# Reading a minibinder's interface with an AAA-type ATPase domain

The surface this binder covers is mostly helical, with loops between the helices, and it mixes hydrophobic side chains with polar groups and lysines. It belongs to an ATPase AAA-type core domain-containing protein from the Terrabacteria group. Nothing here is measured: every structure and outcome is a computer prediction.

Target sequence: MINFFKYLDQQSSEDKRAFIVHYPAKSGKTSFAKRAAAQRAGIYYLDLQQAFIKQPDLPKITQCGFGFLKEYLLGLQVTEEFILIDNPDFLFNTWKPEDKQALLHWMKVQLRSPGVTEKTFAFFIQSDEILATAQFNNSSGQPRILPLNEFEAI

Starting binder, 92 residues: MNYTLEEISELIRDGKYVFLISAVEKIEDKELLAQVVKKLFEVADTDPADARVLFNIARMILRDFGIDDEELIKRLVVDGKRRFGPSFTLNN

Structure prediction before any mutation:
């Protein structure tokens, strides 16, 4: 069992600072992410689906592939170092496999601190054949794609 | 929540898919959900640019809300594979 906050602290020393937490729908991902943001400063909770609903001038989601999401996340005006992205599945479910592979490549290779961003992004997703089955590690050998039940309750 | 098929159909026709997904998640009436799936297929037949998103929402409804309509599931899978490739299934 991994302590989520210690895991986040390790990400502050990484140059590639993104990871995926996956678990089935309606299984506690939202309450976990909200509790994490409530228990510790420096964690911003983002409900991506609600963010899109509240911004009606955003493009139609069929036009919001990986490139759009990348620019949206890098453009966020928040002070917190850690951004927990909940409910992205409405968008990911519209993507072609190429967009999902591009997200994984960005997370694995291109997303760098301090050169690209000083933020760490955590995606809280449902099970996904491409995103939830990828395998790569941080510099400490910890997985960066892992199920919610690997974390201790908070 | 008392959504009507007319209200949902308007969201589909207007391409307001994030609002559509949010509304569908609040519908408990399984007969209405089945009607929404039928409407999604109908619109997908006339809007090939959005057909993948429309089929993906139909799949979400059939998979996640306990709609055991054998004909709708068969249509999703058969037509989905024809349009989007053999990897298109109810669970993917």
């Amino acid at each position: 069992m991994i302590n989520f906050f210690k895991y986040l602290d390790q990400q502050s020393s990484e140059d590639k600072r993104a990871f995926i937490v996956h678990y089935p729908a309606k299984s506690g991902k939202t309450s976990f992410a909200k509790r994490a943001a409530a228990q510790r400063a420096g964690i911003y909770y983002l409900d991506l689906q609600q963010a899109f609903i509240k911004q009606p001038d955003l493009p139609k989601i069929t036009q919001c592939g990986f490139g759009f999401l990348k620019e949206y996340l890098l453009g966020l005006q928040v002070t917190e170092e850690f951004i927990l992205i909940d409910n992205p599945d409405f968008l990911f479910n519209t993507w072609k496999p190429e967009d999902k592979q591009a997200l994984l490549h960005w997370m694995k290779v291109q997303l760098r601190s301090p050169g690209v961003t000083e933020k760490t992004f955590a995606f809280f997703i449902q099970s996904d054949e491409i995103l939830a089955t990828a395998q790569f590690n941080n510099s400490s050998g910890q997985p960066r794609i892992l199920p919610l039940n690997e974390f201790e309750a908070i | 929540m008392n959504y009507t098929l007319e209200e949902i159909s308007e969201l589909i026709r207007d391409g307001k898919y994030v609002f559509l997904i949010s509304a569908v998640e609040k519908i408990e009436d399984k007969e209405l959900l089945a009607q929404v799936v039928k409407k999604l297929f109908e619109v997908a037949d006339t809007d090939p640019a959005d057909a993948r998103v429309l089929f993906n929402i139909a799949r979400m409804i059939l998979r996640d809300f306990g709609i055991d309509d054998e004909e709708l599931i068969k249509r999703l899978v058969v037509d989905g594979k024809r349009r989007f490739g053999p990897s298109f299934t109810l669970n993917n």

The binder meets this surface with helices 2 and 4. On helix 2, Y17 lies against target K60, I61 and T62, while V18, F19 and I21 together cover target I53 and F90. On helix 4, D50 forms a salt bridge with target K60, V53 rests on target T62 and T94, and N56 hydrogen-bonds to the backbone of target N93.

Each mutant is made from, and compared with, the current lead, meaning the best design so far.

## Helix 2 and the periphery

Q: Binder S22, on helix 2, only grazes target Q49, Q50 and I53. What does S22F do?

A: It is predicted to impair binding, and the mutant cannot be placed on the target with confidence. There may be too little room for a phenyl ring, but without a reliable structure that is a guess.

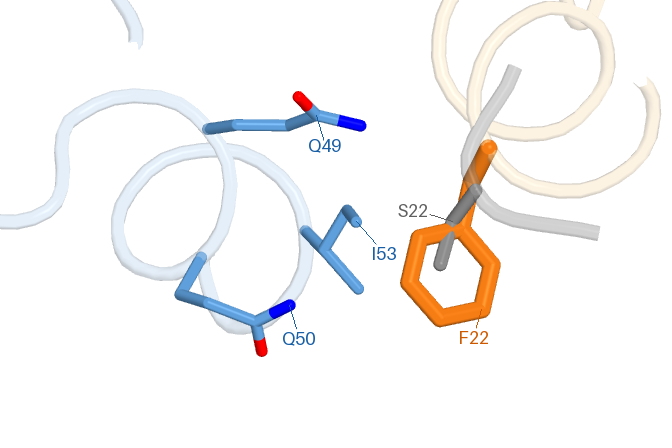
S22F near target Q49, Q50 and I53, with the old side chain in gray, the new one in orange and target residues in blue. These views use one predicted model apiece and draw its polar contacts as dashes; the text counts only contacts that most of the models share.

Q: Further along helix 2, binder E25 brushes target Q49. How does E25N fare?

A: Predicted affinity is lower, and no dependable binding arrangement emerges. Asparagine is shorter than glutamate and uncharged, so reach or charge could matter here.

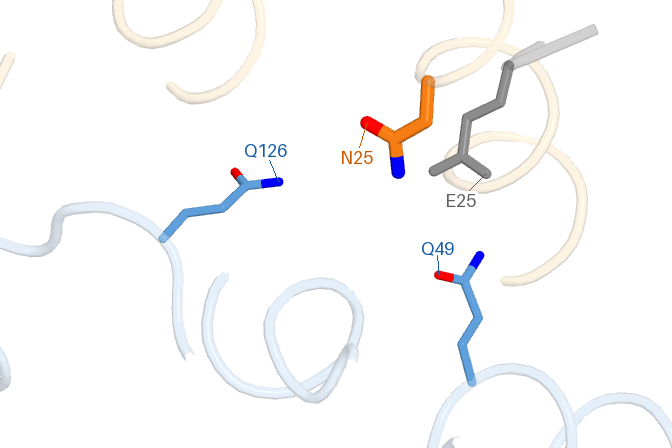
E25N with target Q49 and Q126.

Q: Binder L5, on helix 1, has no lasting contact with the target. What follows from L5F?

A: The swap is predicted to be neutral. Phenylalanine makes no steady contact either, which probably explains the result, although binder N56 now packs against target N93. The starting design remains the current lead.

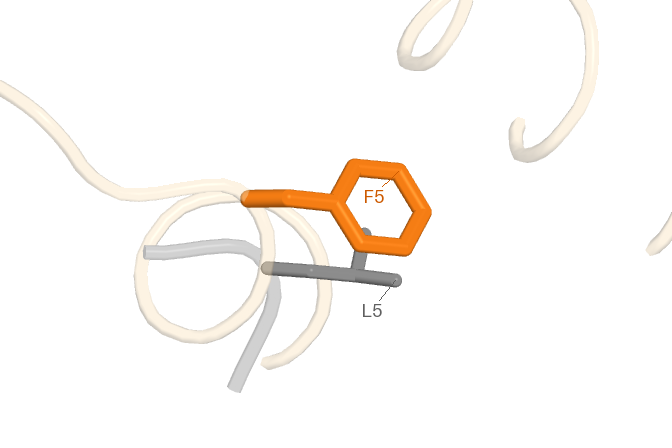
L5F, with no target residue near enough to be drawn.

## The contact helices and a loop

Q: On helix 4, binder N56 hydrogen-bonds to the backbone of target N93. What happens with N56S?

A: The modelled interaction gets much stronger, and this mutant becomes the current lead. Serine keeps the hydrogen bond and also settles against target T94, while binder R59 gains its own hydrogen bond to the N93 backbone. A smaller side chain plausibly lets helix 4 sit more snugly without giving up a polar partner.

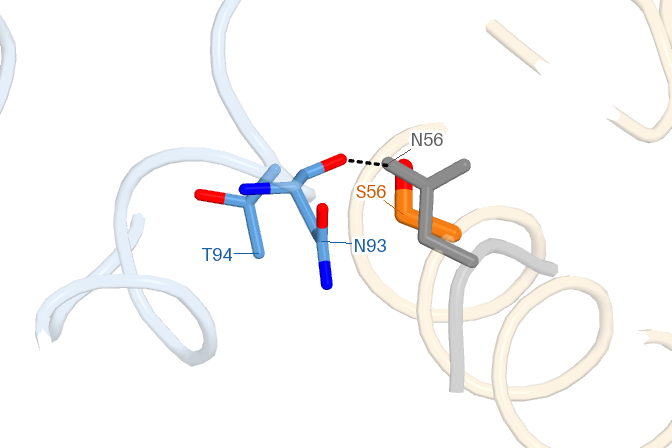
N56S beside target N93 and T94.

Q: Binder V18, on helix 2, nestles against target I53 and F90. What would you expect of V18W?

A: The modelled interface deteriorates sharply. Tryptophan reaches target F52, L58, K60, I61, C64 and F90, and hydrogen-bonds to the backbone of P59. Yet neither it nor binder F19 now packs against target I53. The large ring may win its new contacts by disturbing the fit of the helix that carries it.

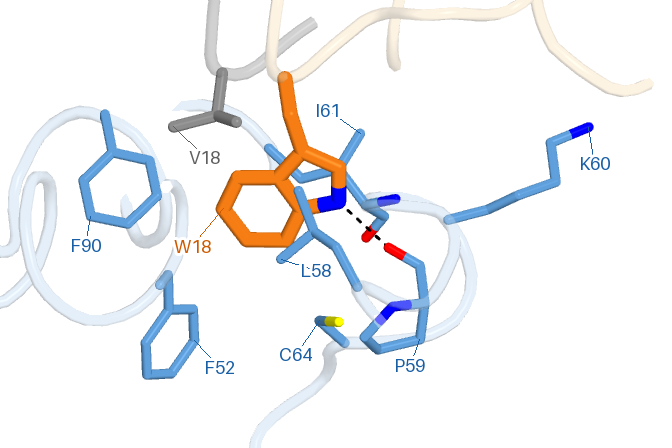
V18W among target F52, L58, P59, K60, I61, C64 and F90.

Q: In the current lead, binder E25 hydrogen-bonds to target Q49. What is the effect of E25G?

A: It is predicted to be deleterious. Glycine has no side chain, and the contact with Q49 disappears. Losing the carboxylate is a likely cause, and glycine's flexibility may also loosen helix 2.

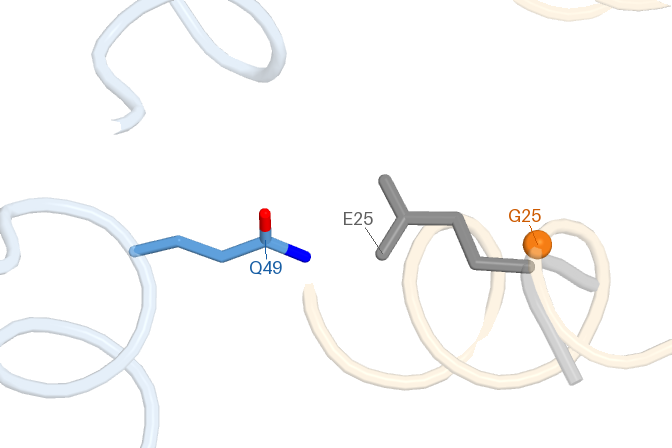
E25G opposite target Q49.

Q: Binder F65 lies in a loop and makes no consistent contact with the target. How does F65Y compare?

A: Predicted affinity is essentially unchanged, and the swap is not kept. Tyrosine adds only a hydroxyl, which apparently finds no steady partner on the target.

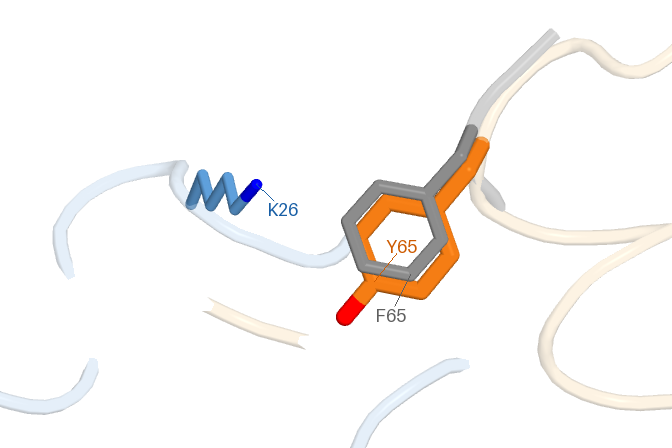
F65Y with target K26.

## Helix 4, facing target K60 and N93

Q: Binder D50 forms a salt bridge with target K60. What comes of D50K?

A: Predicted affinity is far lower, and the mutant's position on the target becomes uncertain. The likely reason is that an attractive pair of charges has been replaced by two lysines that repel each other.

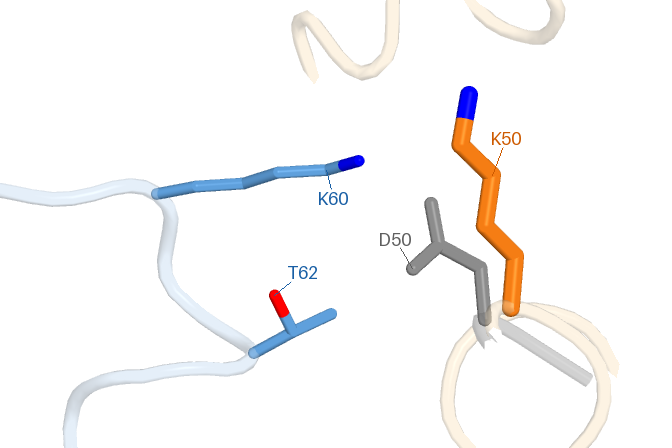
D50K laid onto the earlier design's pose, with target K60 and T62.

Q: Binder S56 hydrogen-bonds to the backbone of target N93 and touches T94. What does S56T bring?

A: The modelled interaction gets much weaker. Threonine retains the hydrogen bond but packs against N93 instead of T94. Asparagine, serine and threonine all make that bond, so size and shape probably separate them: even one extra methyl group seems to spoil the fit.

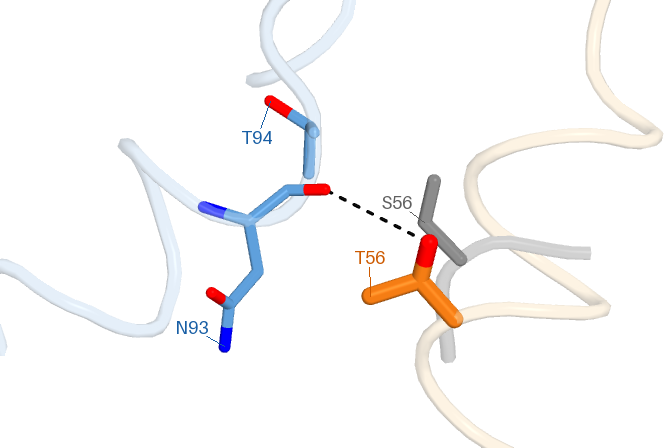
S56T next to target N93 and T94.

Q: Back at binder D50, the partner of target K60, how does D50S turn out?

A: It is predicted to be strongly deleterious. Serine holds no steady contact with the target. Because it brings no positive charge, the result suggests that losing the salt bridge is costly even without repulsion.

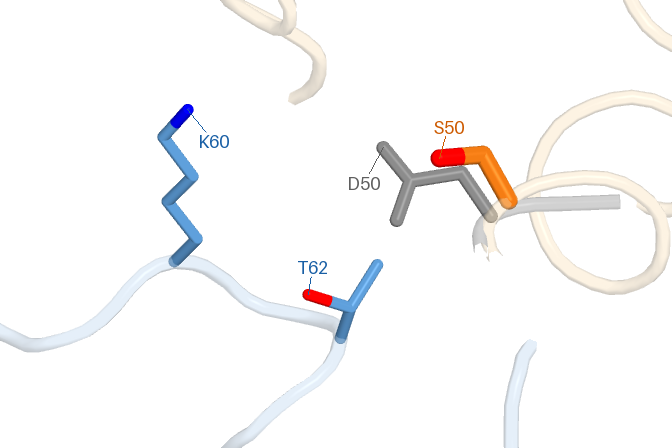
D50S near target K60 and T62.

Q: Binder M60, also on helix 4, has no persistent target contact. What happens with M60V?

A: The modelled interface improves, and the current lead now carries both N56S and M60V. Valine rests against target N93. Its compact, branched side chain may offer a firmer surface close to the helix than the long, flexible methionine does.

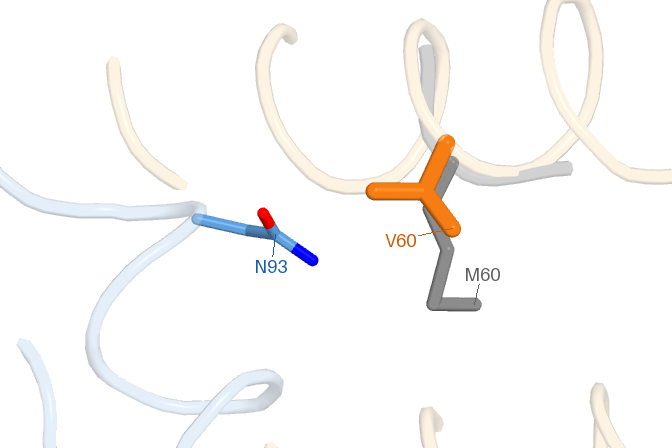
M60V beside target N93.

## Contacts with target Q49 and K96

Q: Binder E25 still hydrogen-bonds to target Q49. What do you predict for E25K?

A: The modelled interaction gets weaker, although lysine also hydrogen-bonds to Q49. The contacts alone therefore do not explain the result. Asparagine, glycine and lysine all remove a negative charge, which hints that the acidic group itself is useful.

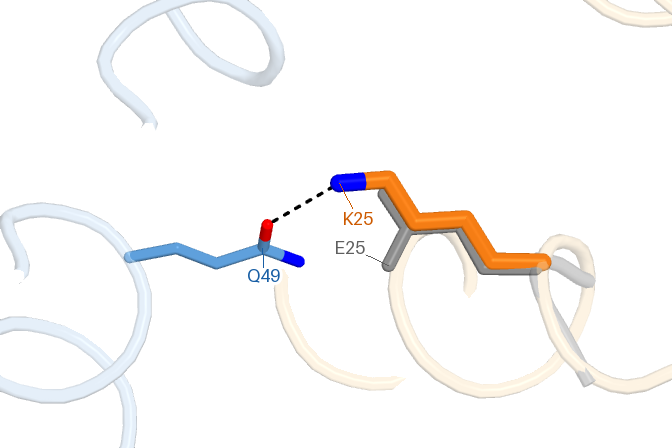
E25K facing target Q49.

Q: On helix 4, binder R52 lies against target K96. How does R52E fare?

A: It is predicted to impair binding severely. Glutamate stays against K96 and adds a salt bridge to it, and binder V18 gains contact with target F52, so the contacts do not account for the loss. One possibility is that the new ion pair fails to repay the cost of stripping water from its charges.

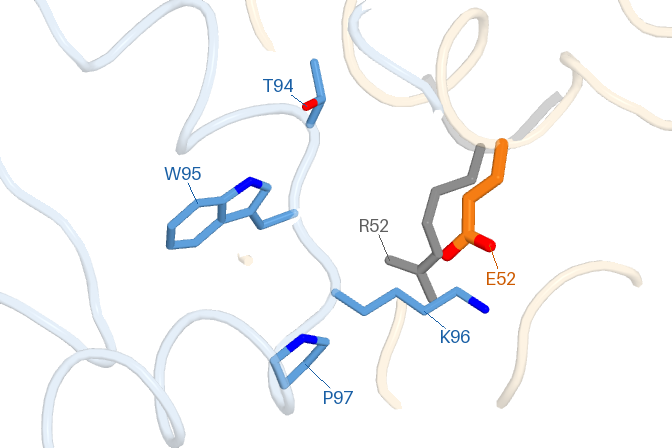
R52E with target T94, W95, K96 and P97.

## Helix 2 over target I53

Q: Binder V18 continues to touch target I53 and F90. What does V18W do now that M60V is present?

A: Predicted affinity is again much lower. Tryptophan contacts target F52, L58, I61, C64 and F90 and bonds to the P59 backbone, and binder R63 gains a hydrogen bond to target Q126. However, binder Y17 loses target T62, and binder F19 loses target I53. As before, the bulky ring appears to displace its neighbours.

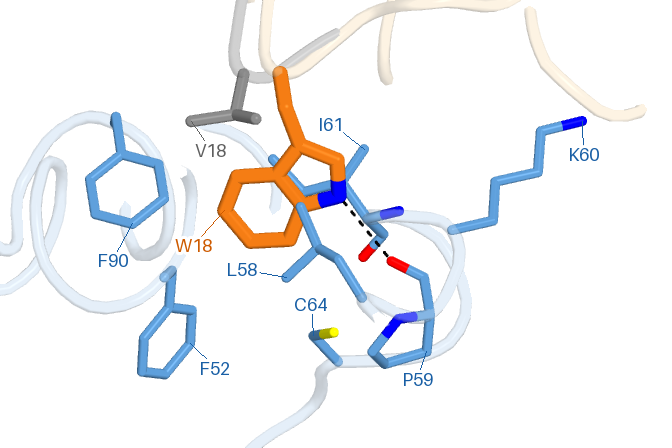
V18W surrounded by target F52, L58, P59, K60, I61, C64 and F90.

Q: Binder S22 makes only glancing contact with target Q49 and I53. What follows from S22V?

A: The modelled interface deteriorates. Valine does pack against Q49 and I53, and binder V18 picks up target F52, so lost contacts are not the explanation. Since phenylalanine also does worse than serine, this position may prefer something small or polar.

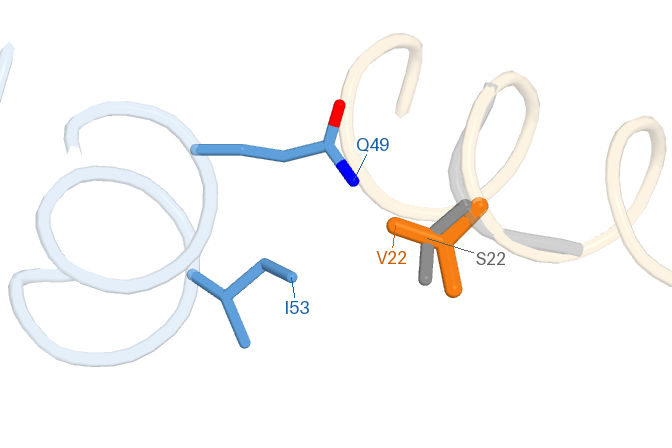
S22V alongside target Q49 and I53.

## Helix 4 and the target's lysines

Q: In the current lead, binder D50 pairs with target K60 and also leans on T62. What is the effect of D50S in this setting?

A: It is predicted to be deleterious, though less so than before. Serine merely skims T62, the salt bridge is gone, and binder Y17 no longer packs against target K60. Aspartate may therefore also help hold the lysine where the tyrosine can meet it.

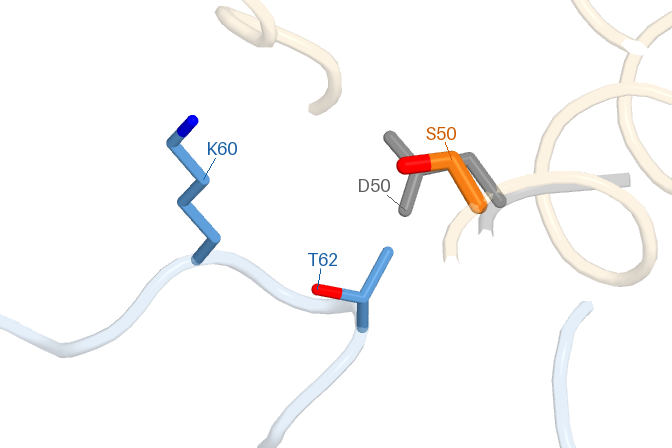
D50S with target K60 and T62.

Q: Binder R52 rests against target K96. What comes of R52Y?

A: Predicted affinity is higher, and this mutant becomes the current lead. Tyrosine keeps the contact with K96 and adds one with target W95. Removing the positive charge is unlikely to be the whole reason, because glutamate removes it too. More probably, the flat aromatic ring suits this stretch of target loop.

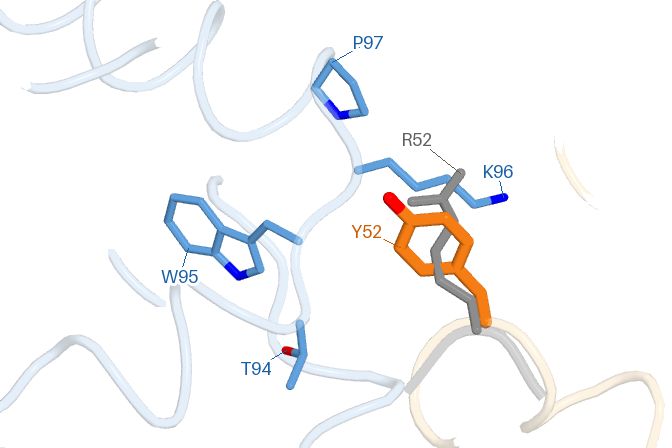
R52Y near target T94, W95, K96 and P97.

## The whole interface

The best design overall carries N56S, M60V and R52Y, all on helix 4. Its interface is predicted with confidence, and its modelled interaction is far stronger than that of the starting design.

Final binder: MNYTLEEISELIRDGKYVFLISAVEKIEDKELLAQVVKKLFEVADTDPADAYVLFSIARVILRDFGIDDEELIKRLVVDGKRRFGPSFTLNN

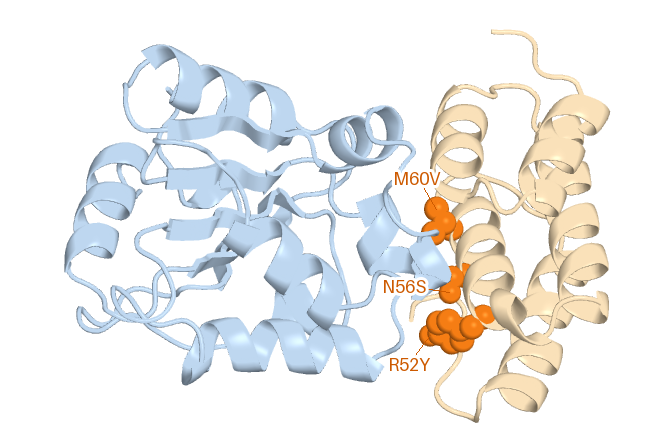
The final complex, with the target in pale blue, the binder in pale orange and the side chains changed by R52Y, N56S and M60V as orange spheres.

On binder helix 2, the predictions favor keeping the original hydrophobic face: Y17 against target K60, I61 and T62, and V18, F19 and I21 over the patch formed by target I53 and F90. Of these, only position 18 is varied, and it strongly prefers valine to tryptophan. Nearby, a small serine does best at 22, and a glutamate at 25 to meet target Q49.

On helix 4, they favor an acidic residue at 50 for target K60, an aromatic ring at 52 for target W95 and K96, and a compact hydrophobic side chain at 60 for target N93, with the unchanged V53 covering target T62 and T94. Position 56 does best with serine, which brings the largest predicted gain, although its contacts with target N93 and T94 are not among those that stand out in the final model.

The predictions argue against extra bulk at binder positions 18, 22 and 56, against removing the acids at 25 and 50, and against glutamate at 52. On this surface, they favor side chains that fit while leaving their neighbours' contacts intact, and an added contact or salt bridge is no assurance of that fit.